Researcher: The target is a bacterial VRR-NUC domain-containing protein, with this sequence: MKTIEIEKITLPYDKELLLRWKDRDQSIVPTFMLGWNGPGISNGYGFGEWMAAQYFRNLGYYVFANEFDFLSDTTKFRRYNEMIKTIIDFDKREKFNEAIKDASESGFRIENPDLFVFNLDTCFFAEVKKDKNRLREPQMRFFYLAKKYLGIDSRLVYLCDQSKEIKYDRLTFEFV

The starting design is a 63-residue minibinder: MKRRELLKRLAEIVEEFRELDGTLVKLLAESGGKDDSKEVEEYVKKFNKLYKEFEKVRDAFRK

How does it sit?

Modeller: Every structure here is predicted, and every outcome rests on a computed interface score rather than a measurement. The binder has two helices. The first runs from the target's L120 and D121, past F118, I87 and M83, to Y80 and F32. The second lies against the target helix carrying R79, E82, M83 and T86.

Researcher: The first trial is V to M at position 25, where the binder's valine touches the target's F32 and G35. What happens?

Modeller: The score is about level, so the starting design remains the current lead. Methionine keeps G35 and loses F32, a contact that seems dispensable.

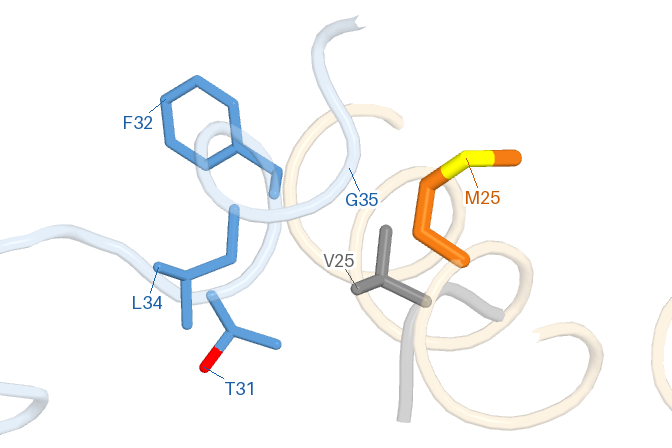
V to M at position 25 near the target's T31, F32 and G35, with the old side chain gray, the new one orange and target residues blue. Only one of the repeated predictions is pictured each time, with dashes for its possible hydrogen bonds; the text goes by what most predictions agree on, which may be fewer bonds.

Researcher: What about L to S at position 7? That leucine nestles against the target's I87, F118 and L120.

Modeller: It is far inferior by the score. Serine only grazes L120, and the binder's R3 loses its hydrogen bond to the target backbone. A small polar group probably leaves this hydrophobic patch uncovered.

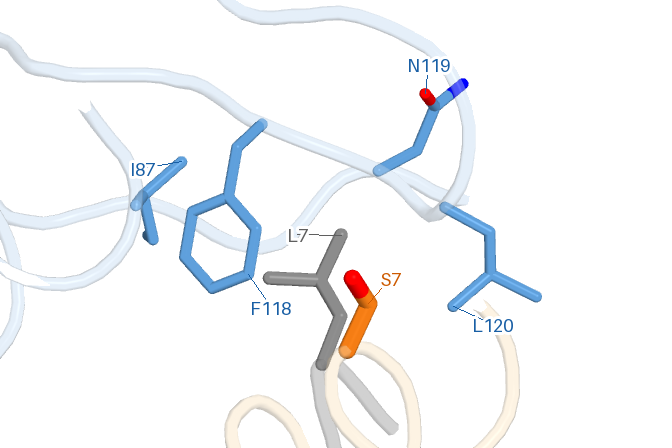
L to S at position 7, with the target's I87, F118 and L120.

Researcher: Next is R to K at position 4. The arginine rests on the target's L120 and forms a salt bridge with D121.

Modeller: The score hardly moves. Lysine gives up L120 but keeps the salt bridge, so either positive side chain appears to serve.

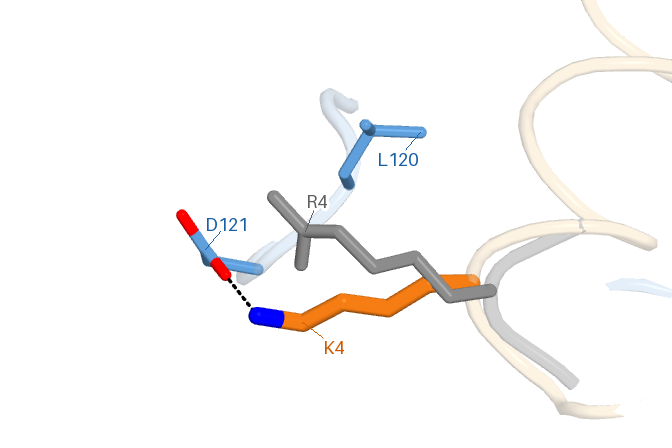
R to K at position 4, beside the target's L120 and D121.

Researcher: And L to Y at position 7, replacing the leucine among the target's I87, F118 and L120?

Modeller: By the score, that is far inferior. Tyrosine touches I87 and hydrogen bonds to its backbone, but F118 and L120 are lost, as is the hydrogen bond from the binder's R3. Taken with serine, this suggests the patch needs a nonpolar side chain of the right shape.

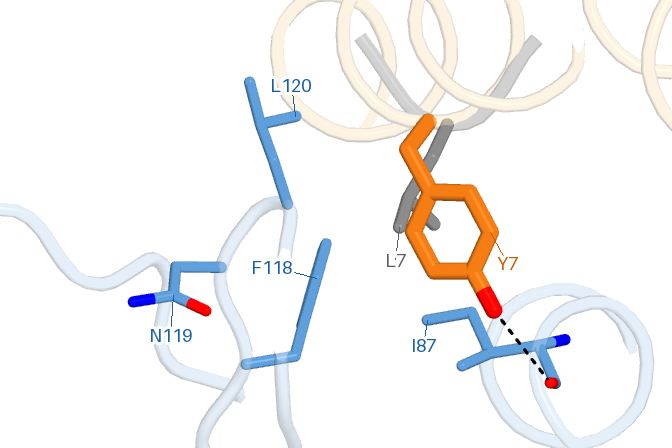
L to Y at position 7, with the target's I87, F118 and L120.

Researcher: The binder's A11 faces the target's Y62 and F118. How does A to L at position 11 fare?

Modeller: It comes out inferior. Leucine keeps both rings and adds L120, but the binder's L7, L10 and F17 lose the target's I87, M83 and Y80 respectively. The added bulk may prop the helix away from the surface.

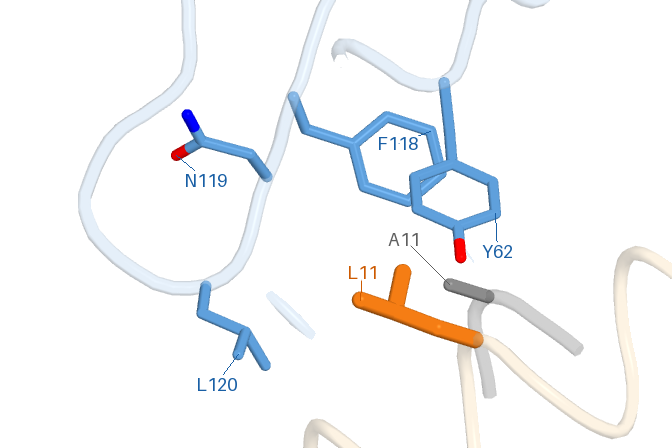
A to L at position 11, with the target's Y62, F118 and L120.

Researcher: Now D to M at position 21. The aspartate has a salt bridge to the target's R79 and a hydrogen bond to Y80.

Modeller: The score finds little difference. Methionine loses both bonds and just brushes Y80. Either they contribute little, or gains elsewhere compensate, such as the binder's K8 meeting the target's L120.

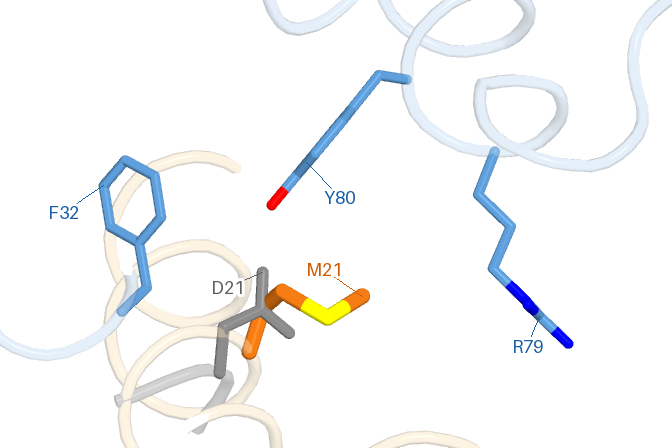
D to M at position 21, near the target's F32, R79 and Y80.

Researcher: What of R to W at position 3, where arginine hydrogen bonds to the backbone of the target's I87?

Modeller: Tryptophan is inferior by the score. It finds no lasting hold on the target. Arginine's long, flexible side chain is probably better suited to reaching that backbone.

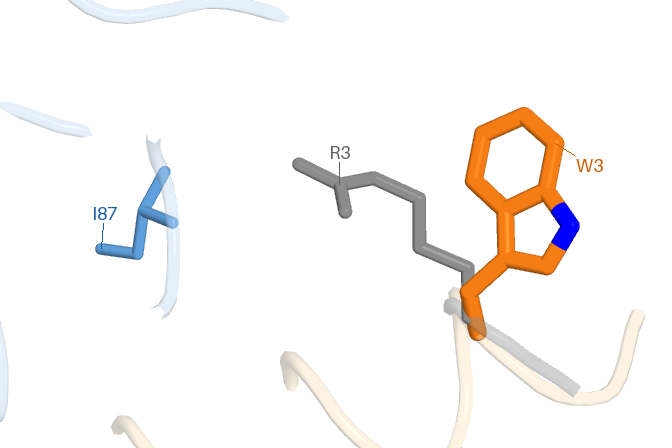
R to W at position 3, near the target's I87.

Researcher: Then A to P at position 11, replacing the alanine against the target's Y62 and F118?

Modeller: The result is far inferior. Proline still touches both rings, so the contacts don't explain it. It lacks the backbone NH that a helix uses for hydrogen bonding, and may strain the binder's first helix.

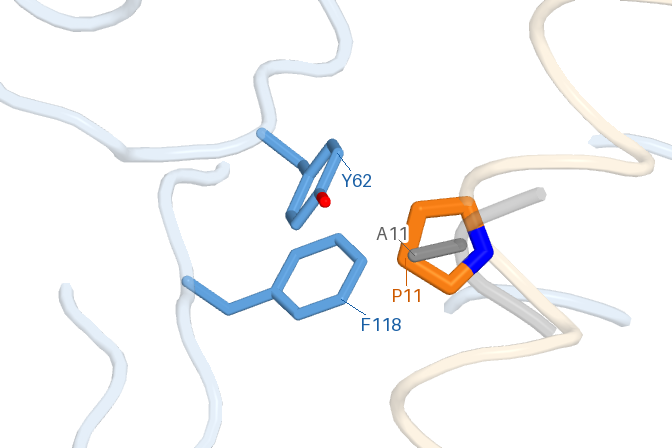
A to P at position 11, facing the target's Y62 and F118.

Researcher: On the second helix, the binder's F54 lies over the target's E82 and M83. What does F to L at position 54 do?

Modeller: It leaves the design far inferior by the score. Leucine keeps M83 but trades E82 for R79, and the binder's R58 loses the target's T86. The broad ring likely covers this helix in a way leucine cannot.

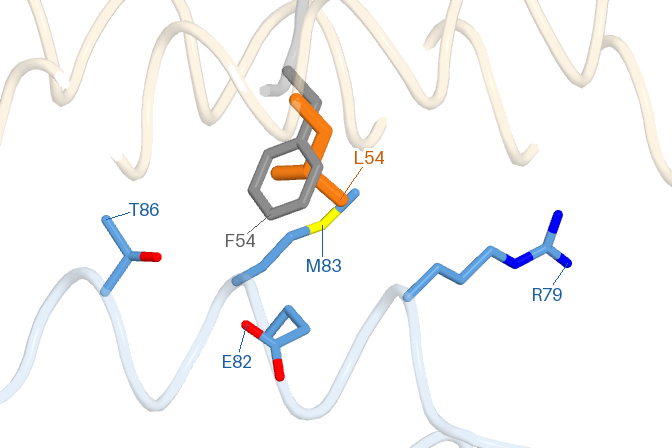
F to L at position 54, with the target's R79, E82, M83 and T86.

Researcher: And F to Y at position 61, where the ring touches the target's T86?

Modeller: The two are about equal by the score. Tyrosine keeps T86, so there seems to be room for a hydroxyl. The binder's R3 loses its hydrogen bond here too, which suggests that bond is not always needed.

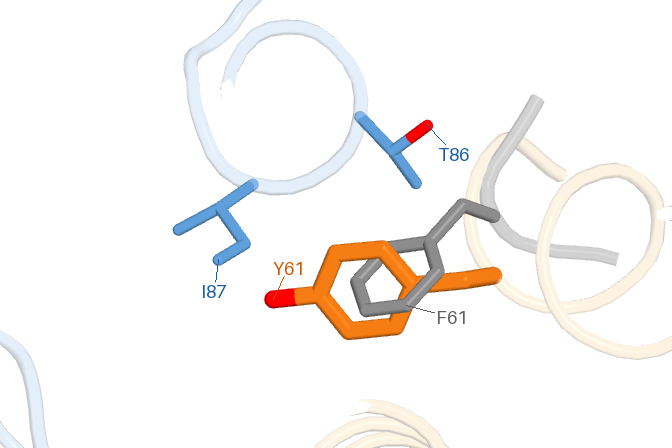
F to Y at position 61, beside the target's T86 and I87.

Researcher: The binder's K26 touches the target's T31. What comes of K to R at position 26?

Modeller: No appreciable change in the score. Arginine makes no persistent contact, so the touch on T31 probably counts for little.

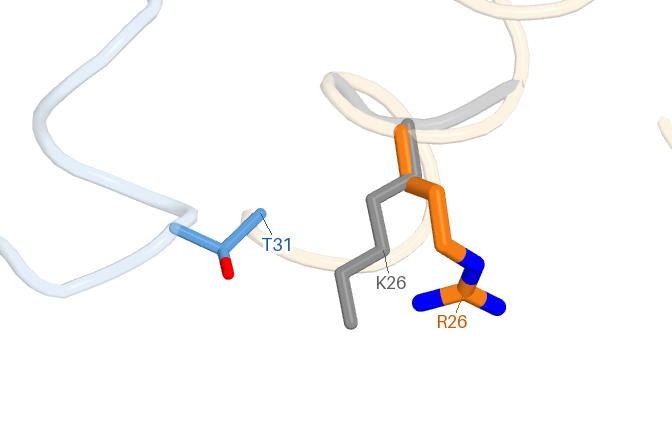
K to R at position 26, near the target's T31.

Researcher: Next is A to G at position 11, where alanine meets the target's Y62 and F118.

Modeller: Glycine is superior by the score, and this becomes the current lead. It scarcely reaches the rings, but the binder's I13 and V14 now meet the target's M83, and its E15 forms a salt bridge with the target's R57. Glycine usually destabilizes a helix, yet here removing the methyl may let the helix settle closer. That would also fit the poorer showing of the bulkier leucine and proline.

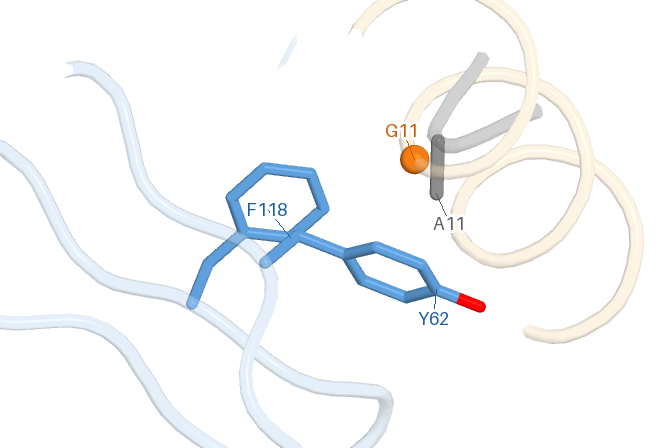
A to G at position 11, facing the target's Y62 and F118.

Researcher: With G11 carried forward, what about I to V at position 13? The isoleucine now touches the target's M83.

Modeller: That is inferior to the current lead. Valine, one carbon shorter, hardly reaches M83, and the binder's V14 loses it as well. Thinner cover over that methionine is the likely cost.

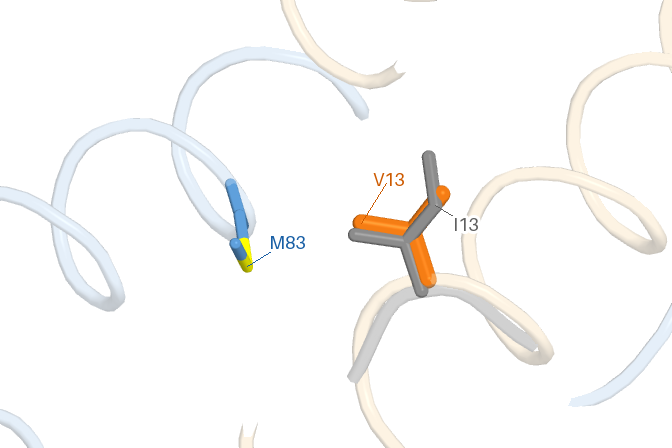
I to V at position 13, beside the target's M83.

Researcher: And K to E at position 46, where the binder's lysine has no regular contact with the target?

Modeller: The score is essentially unchanged. Glutamate stays clear too, which is presumably why reversing the charge matters so little.

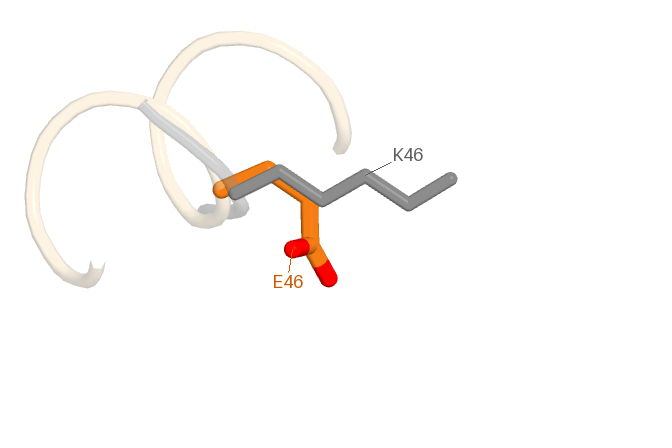
K to E at position 46, with no target residue close enough to draw.

Researcher: What about F to L at position 54, this time alongside G11? The ring still covers the target's E82 and M83.

Modeller: By the score, it is again far inferior. Leucine once more touches R79 and M83 and leaves E82. Seeing this in both backgrounds strengthens the case that the ring itself matters.

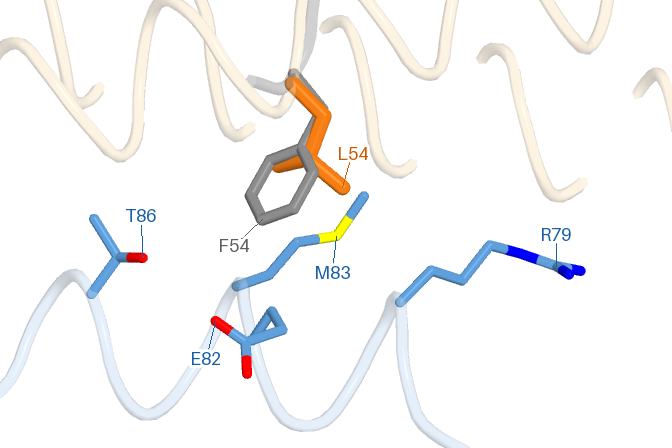
F to L at position 54 in the G11 design, with the target's R79, E82, M83 and T86.

Researcher: Now F to Y at position 17. The phenylalanine sits among the target's R79, Y80 and M83.

Modeller: Tyrosine proves inferior. It has the same partners, so the contacts offer no explanation. One possibility is that the hydroxyl is partly buried without a hydrogen bond to repay the loss of water.

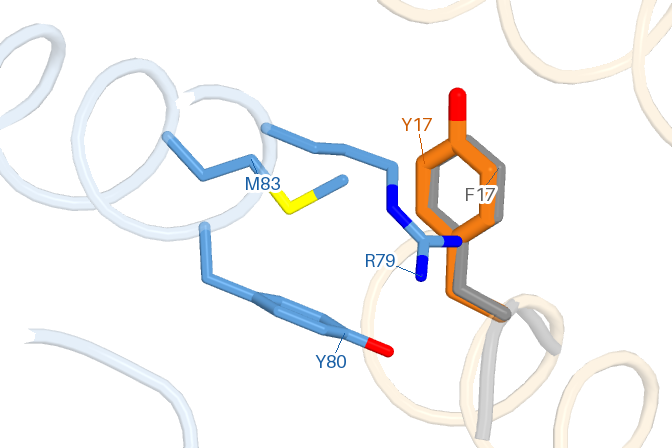
F to Y at position 17, among the target's R79, Y80 and M83.

Researcher: How about L to Q at position 10, where leucine lies against the target's M83 and I87?

Modeller: The score rates it inferior. Glutamine keeps both and adds hydrogen bonds to T86 and the M83 backbone. These apparently don't make up for putting a polar amide on a greasy surface.

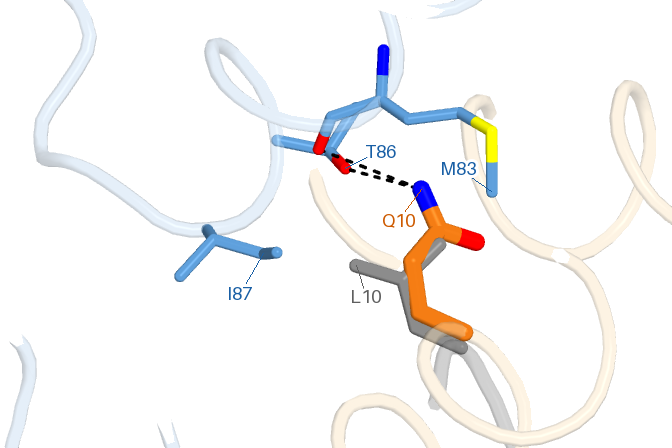
L to Q at position 10, with the target's M83, T86 and I87.

Researcher: And R to Q at position 18? The arginine touches the target's F32, hydrogen bonds to the V63 backbone and forms a salt bridge with E67, with the target's R57 nearby.

Modeller: This edit is superior by the score and is carried forward. Glutamine keeps the V63 bond, hydrogen bonds to E67, and lies against E67 and Y80, with a backbone hydrogen bond to Y80 too. A neutral amide plausibly satisfies these polar groups without being repelled by R57. Elsewhere, the binder's E15 moves from the target's R57 to Y62, and its I13 leaves M83, so neither earlier contact looks essential.

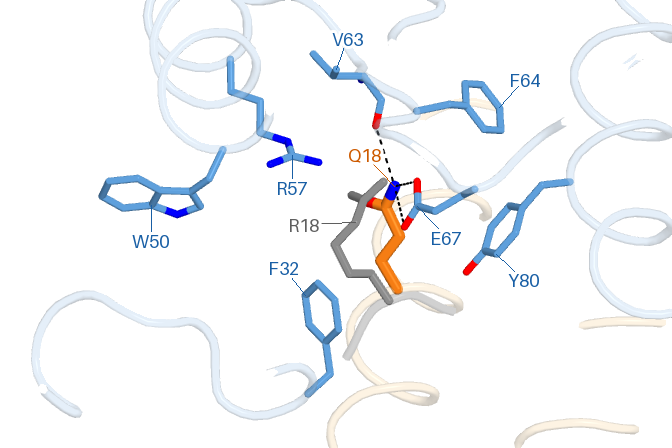
R to Q at position 18, with the target's F32, R57, V63, E67 and Y80.

Researcher: Which design is best overall?

Modeller: The one with A to G at position 11 and R to Q at position 18. It is far superior to the start by the score, and its interface is predicted with confidence, though real binding is unknown. Its sequence is: MKRRELLKRLGEIVEEFQELDGTLVKLLAESGGKDDSKEVEEYVKKFNKLYKEFEKVRDAFRK

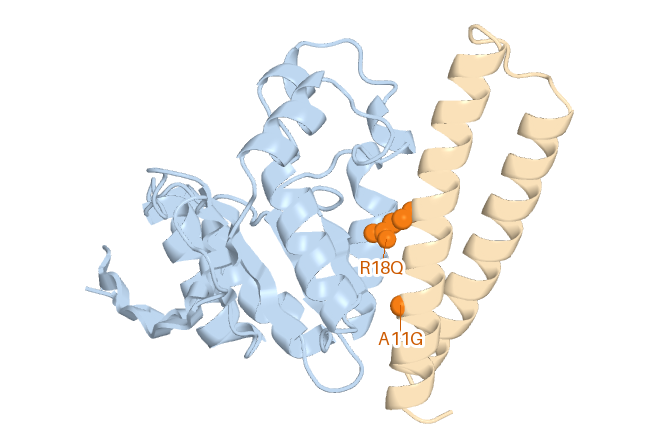
The whole final complex, with the target pale blue, the binder pale orange and the changed positions as orange spheres.

Researcher: So what does this target want from a binder?

Modeller: The predictions favor a closely fitted hydrophobic core. That means leucine at binder position 7 for the target's I87, F118 and L120, leucine at 10 for M83 and I87, and phenylalanines at 17 and 54 along the helix bearing M83. Isoleucine is preferred to valine at 13, and glycine does best at 11, opposite the target's Y62 and F118.

Among the polar positions, they favor neutral glutamine at 18, between the target's V63, E67 and Y80, and arginine over tryptophan at 3. Either positive residue suits 4, beside the target's D121. Positions 21, 25, 26, 46 and 61 tolerate the substitutions tried.

They count against bulk or proline at 11, serine or tyrosine at 7, added polarity at 10 or 17, and losing the ring at 54. Extra contacts or hydrogen bonds are not enough when the side chain fits its patch poorly.